The target is a MarR-family DNA-binding transcriptional regulator from Alphaproteobacteria.

Target sequence: MIIENKRYALHDSIGYQATLTSRAFERRLEEGLRKLGLSRLGWCVLLAIGEEKRESPSEIASFIGVDRTATSRALKVMEANGLLTRAESHEDARRTDVALTPSGANLLTRAIAVARENSAHFNGKLRDDEKTKLSELLGKLRAGEDDSLLTNF

Starting antibody Fv, numbered sequentially along each chain, with its residues marked VH or VL below: VH: QVHLQQSGAELLRPGTSVKMSCKASGYTSNFGLDGWTKQRPGHGLEWIGDIALFNGRTNYNEKFKGKATLTADKSSSTAYMQFSSLTSEDSAIYYCAREGDGPPELEITTYWGQGTSVTVSS VL: DIILTQDELSNPVTSGESVSISCRSSKSLLDDDGDILLNWFLQRPGQSPQLLIYLDPDDSSGVSDRFSGSGSGTDFTLEISRVKAEDVGVYYCQQDDVSTSTFGGGTKLEIK

Here is the predicted structure of the unmutated complex.
């Protein structure tokens, strides 16, 4: 008796499907951010400072998951464009604190609106009970996994 | 893919001005910097200055203040450099360069144009 | 004012060998956060400069695995392993500060 095919079917795996879904979300988000003239890295930096209240270059790099030097380059470019300021820390003169300017905060507000529209586009494909269930199931899949892998992106 | 296209070669007389351009195509951020570099024949690279594309803020090497003028048109993703009061010392290749956009893996690189050759002769 | 000094290589390099290119700064490049922004470029004959050392590991050009940078506040080194014919050109270090940028004088690499 011949047993049915036992090979691994990549496209049927939940892990692969989750990867494809994440890529679809991100691609559409990037298209929306491009209309604001904002790169993915610029979006991550604005979010880290303005929403997640990361004030130091090290904290920003850690939140984004990008190395320290790439973060420093992004901050210098964004400061030159008037989106943020870099100043000596009041609490430690050997530290640099980063804050958004009014222009940077305004851009972040518009970028968040793009992100919310993107989320609504995909979530609108699901009923409310399906969204609740999907969230629950995704949480079950991550349960017990190393928390150091659960970074902000 | 980001590509920087610079304007064509210029043959100019002393005392005149030249304005050269650098147009980006691809996914370049409006919030980047466009930098300019001079290279005379047989010589190294010399930084002239840069311009912040969103707000037009400029920084110049002191040697080029009053000589170079940087401007940008963010709607066309184009930066410009104007050199005034040309002399034979201005005969060089002029490069523009920009930082590129990356995916969430957050690659940052510098893209260079092909260079604009400027020859100043009497 | 920052001056970057690069030494000449004393001899052409044999293909397959390793070579070190130095860059020395007149002032410390270490900022208040402990960061150093020093770049290395290669300009091959007849071409525009090309960035060699950048911190993003996604290198679509495929040149980063043989190149490594190191250094401290004033002394920096670019190591090139298994030198190939395509490595011929002039290597520039660059200091990339918020308000200014400065290139070294360049180091020409030749293969015998």

Nothing was measured in a laboratory; structures and outcomes alike are computed predictions.

The first variant, VH F31->H, changed a CDR-H1 residue whose backbone hydrogen-bonded to the target's N81. The predicted strength of binding shrank. Histidine kept that bond, added one to the G37 backbone and lay against G37, L83 and L107, while VL D33 and VL D35 each lost a hydrogen bond. A polar ring may have been a poor match for the leucines around it.

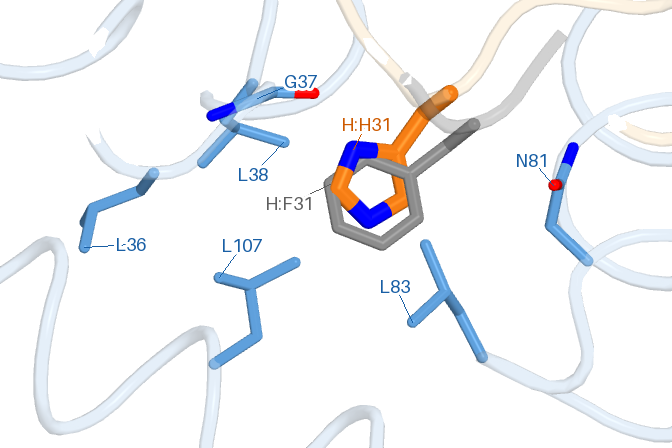
VH F31->H near G37, N81, L83 and L107, with the old side chain gray, the new one orange and target residues blue. The close-ups each come from a single predicted structure, whose polar contacts are dashed; the text goes by what most predictions agree on, which may be fewer bonds.

VL D33->Y replaced a CDR-L1 aspartate that formed a salt bridge with R86 and hydrogen bonds with T96. As far as predicted binding went, the swap was neutral. Tyrosine rested on P57, R86 and T96 and hydrogen-bonded to the backbones of T96 and D97, which perhaps offset the lost charge pair.

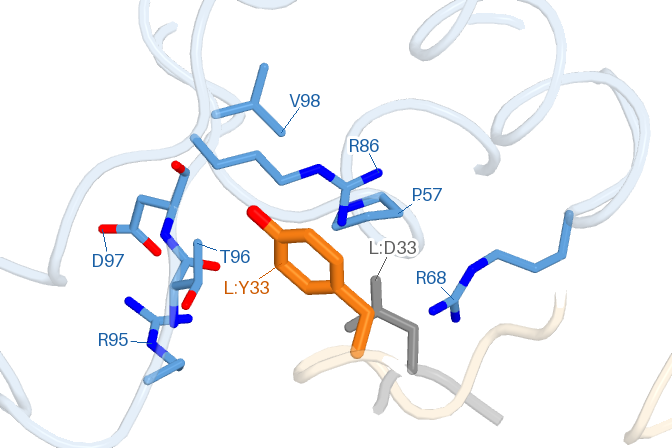
VL D33->Y beside P57, R86, T96 and D97.

VL L37->W enlarged a CDR-L1 side chain that touched R73 and K76 on a target helix. The swap made for a better predicted binder and entered the working design. Tryptophan lay against S72 and K76, where its broad ring probably covered the helix surface and the lysine's hydrocarbon stem more fully.

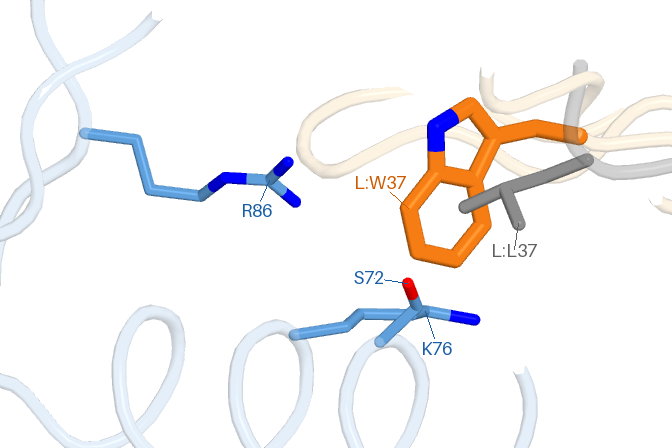
VL L37->W near S72, K76 and R86, with the old binder laid onto the new pose.

VH F31->L altered a phenylalanine that, in the working design, contacted G37, L38, N81, L83 and L107. In the model, this variant looked like neither a better nor a worse binder. Leucine retained G37, L38, L83 and the backbone bond to N81. Together with the histidine result, this suggested that nonpolar character mattered more here than a ring.

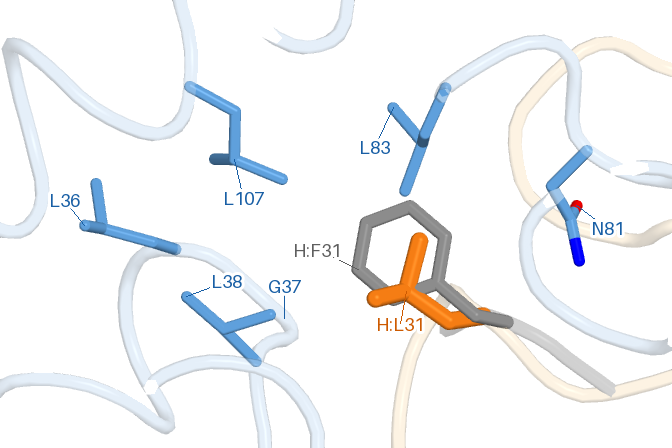
VH F31->L among G37, L38, N81, L83 and L107.

VH F54->L changed a CDR-H2 residue that leaned on N81 and bonded to it through the backbone. The predicted interaction gained strength, and the swap was carried forward. Leucine preserved both contacts and also reached L83, while VH L33 and VH E99 settled against V77. The smaller, branched side chain probably fitted better at this end of the helix.

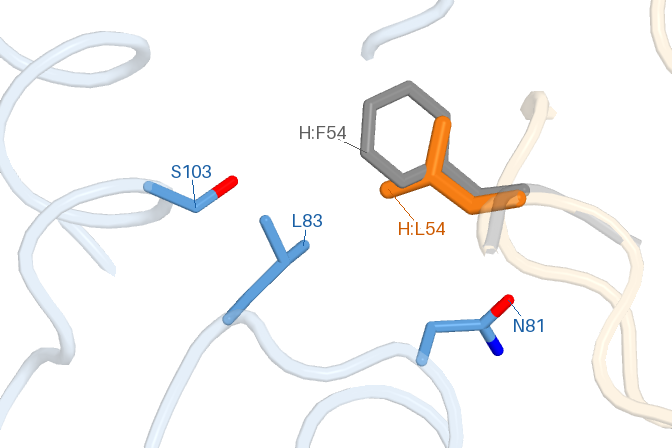
VH F54->L beside N81 and L83.

VH L33->S shortened a CDR-H1 side chain that rested on V77 and A80. Predicted binding weakened. Serine only grazed V77, and VH F31 lost contact with N81. A small hydroxyl group presumably could not replace leucine's cover over this nonpolar patch.

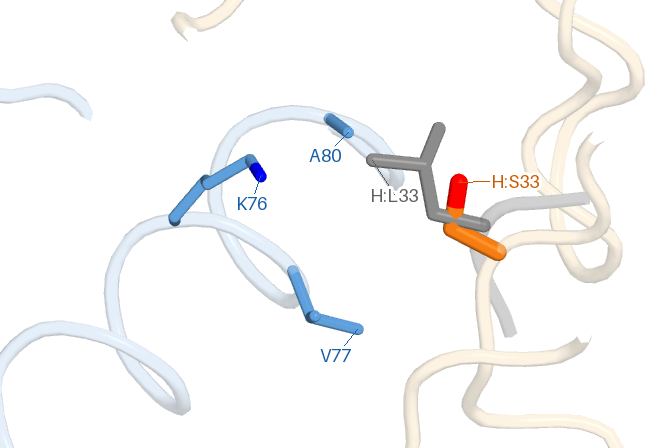
VH L33->S facing K76, V77 and A80.

VH Y27->R replaced a CDR-H1 tyrosine that touched R34 and hydrogen-bonded to the L38 backbone. The computed effect on binding was neutral. Arginine made neither contact and merely brushed E30, so the tyrosine's interactions appeared dispensable.

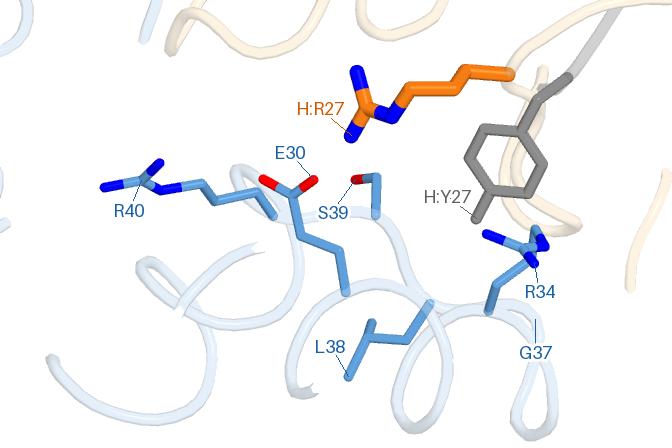
VH Y27->R near E30, R34 and L38.

VH E99->K reversed the charge of a CDR-H3 residue that formed salt bridges with R73 and K76 and touched V77. This made for a far worse predicted binder. The model could not place the complex reliably, so no new contacts could be read. Repulsion between the lysine and the two basic target residues was the likely cause.

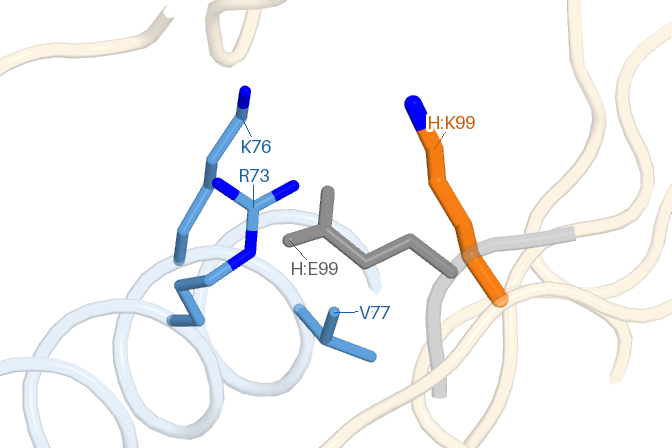
VH E99->K with R73, K76 and V77.

VH L54->Y put a ring in place of the leucine that contacted N81 and L83. The variant looked like a worse binder than the working design in the prediction. Tyrosine kept the same partners, so the local contacts did not explain the decline, although VH I108 left V77 and VL D56 left T69. As with phenylalanine, a bulky ring may have been harder to accommodate.

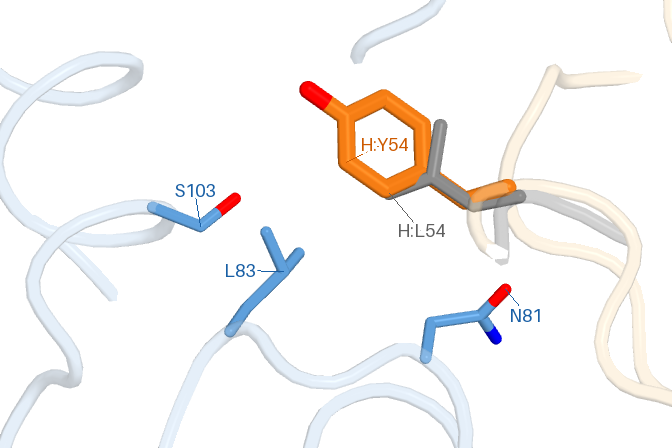
VH L54->Y beside N81 and L83.

VH G32->R added a side chain to a CDR-H1 glycine whose backbone bonded to N81. The modelled interaction lost a great deal of strength. That bond survived, but the salt bridge from VH E99 to R73 and the contact of VH I108 with V77 were among the losses. A long, positive side chain probably disturbed the close approach to this basic helix.

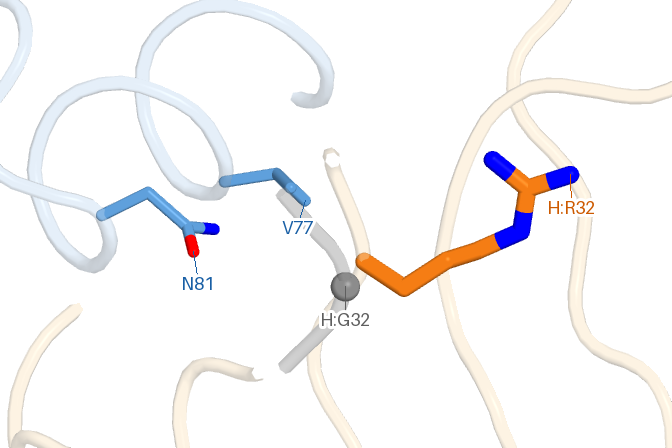
VH G32->R near V77 and N81.

VL Y54->L changed a framework tyrosine that lay against T69 and R73. The predicted strength of binding fell sharply. Leucine found no lasting contact with the target, and VH D101 lost its hydrogen bond to S39. The tyrosine had probably offered R73 a flat aromatic face, a favorable partner for arginine that leucine could not imitate.

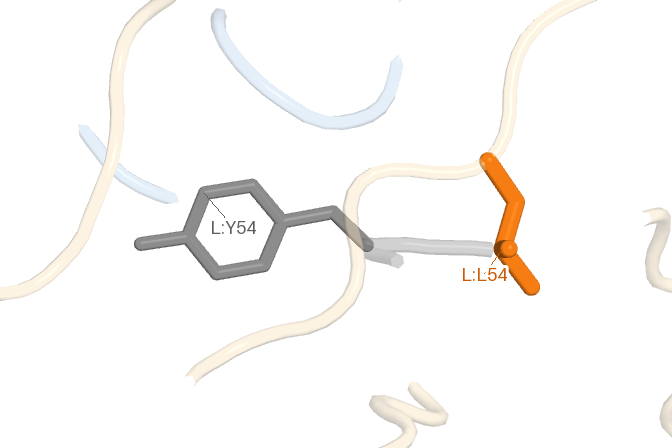
VL Y54->L, with the old binder laid onto the new pose and no target residue close enough to be drawn.

The next variant was VH L54->Y + VH N55->Y + VH P104->N. The leucine had touched N81 and L83, the asparagine had bonded to the backbones of A80 and N81, and the CDR-H3 proline had skimmed E30 and R40. For predicted binding, the combination was neutral. Both tyrosines met N81, VH Y55 also reached G82, and VH N104 had no stable partner. Since VH L54->Y alone had been unfavorable, the other swaps may have compensated, though their shares could not be separated.

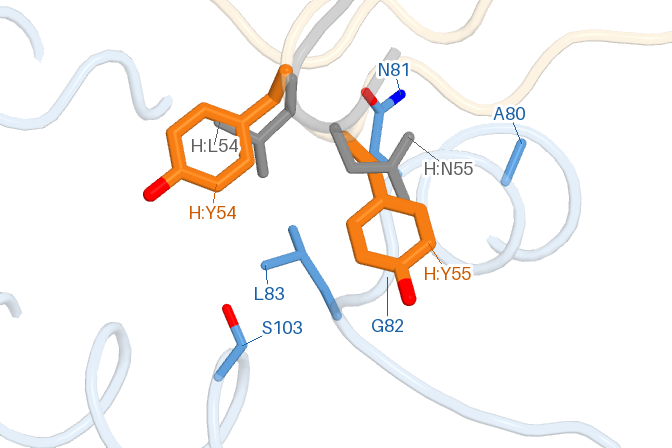
VH N55->Y + VH L54->Y around A80, N81, G82 and L83.

VL D33->Y was then made in the current working design, where the aspartate paired with R86, bonded to R68 and T96, and touched P57. It made for an unchanged predicted binder, as it had before. Tyrosine lost the salt bridge but lay along S56, P57 and T96, keeping the backbone-mediated bonds. This site apparently accepted either charge pairing or aromatic contact.

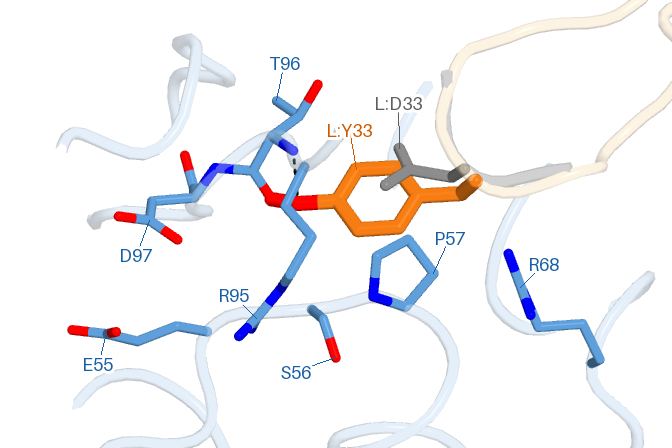
VL D33->Y near S56, P57, R68 and T96.

VH D101->L replaced a CDR-H3 aspartate that hydrogen-bonded to S39 and touched L41. The variant looked like a better binder in the model and became the working design. Leucine nestled among L41, A74, V77 and M78. Filling this nonpolar pocket, without the cost of stripping water from a carboxylate, probably outweighed the loss of the S39 bond and of the salt bridge from VH E99 to R73.

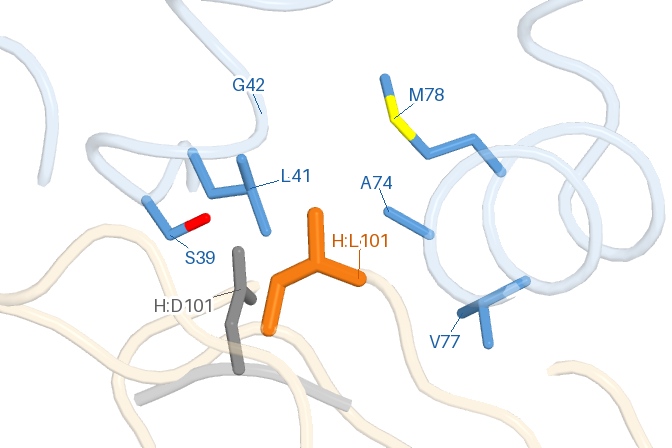
VH D101->L among S39, L41, A74, V77 and M78.

VH L53->T + VH I108->V + VL D32->K changed three loops together. The leucine had bonded to N81 through its backbone, the isoleucine had contacted A70, R73, A74 and V77, and the aspartate had barely reached A93 and R94. The predicted interaction gained strength, and all three swaps were kept. Threonine preserved the N81 bond, valine stayed on R73 and A74, and lysine made only glancing contacts around E88 and A93 to T96. VH E99 regained its salt bridge with R73, which may have helped, but no single swap could be credited.

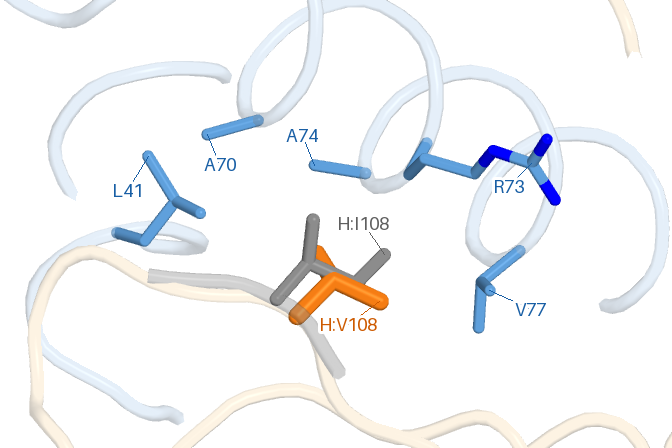
VH I108->V beside A70, R73, A74 and V77.

This variant was the best overall, with a confidently modelled interface and far better predicted binding than the start. It carried VH L53->T + VH F54->L + VH D101->L + VH I108->V + VL D32->K + VL L37->W.

Final design: VH: QVHLQQSGAELLRPGTSVKMSCKASGYTSNFGLDGWTKQRPGHGLEWIGDIATLNGRTNYNEKFKGKATLTADKSSSTAYMQFSSLTSEDSAIYYCAREGLGPPELEVTTYWGQGTSVTVSS VL: DIILTQDELSNPVTSGESVSISCRSSKSLLDKDGDIWLNWFLQRPGQSPQLLIYLDPDDSSGVSDRFSGSGSGTDFTLEISRVKAEDVGVYYCQQDDVSTSTFGGGTKLEIK

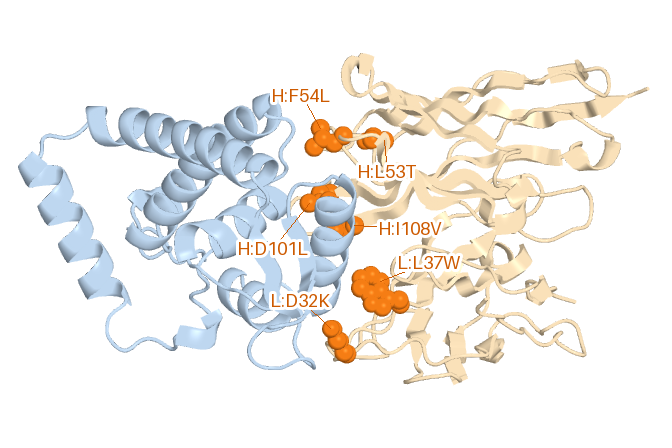
The whole final complex, with the target pale blue, the binder pale orange and the side chains that differ from the start shown as orange spheres.

The predictions favored a binder that matched the changing chemistry along the target helix from R68 to N81. Its basic stretch, around R73 and K76, was best met by an acid at VH 99, tyrosine at VL 54 and tryptophan at VL 37. The nonpolar surface of L41, A74, V77, M78 and A80 called for leucines at VH 101 and VH 33. Near N81 and L83, which anchored CDR-H1 and CDR-H2 through hydrogen bonds and close contact, the model favored glycine at VH 32, leucine at VH 54 and phenylalanine or leucine at VH 31. VH 27 and VL 33 tolerated the swaps tried. The changes to avoid were a positive side chain at VH 99 or VH 32, a polar one at VH 31 or VH 33, an aromatic ring introduced alone at VH 54, and loss of the ring at VL 54.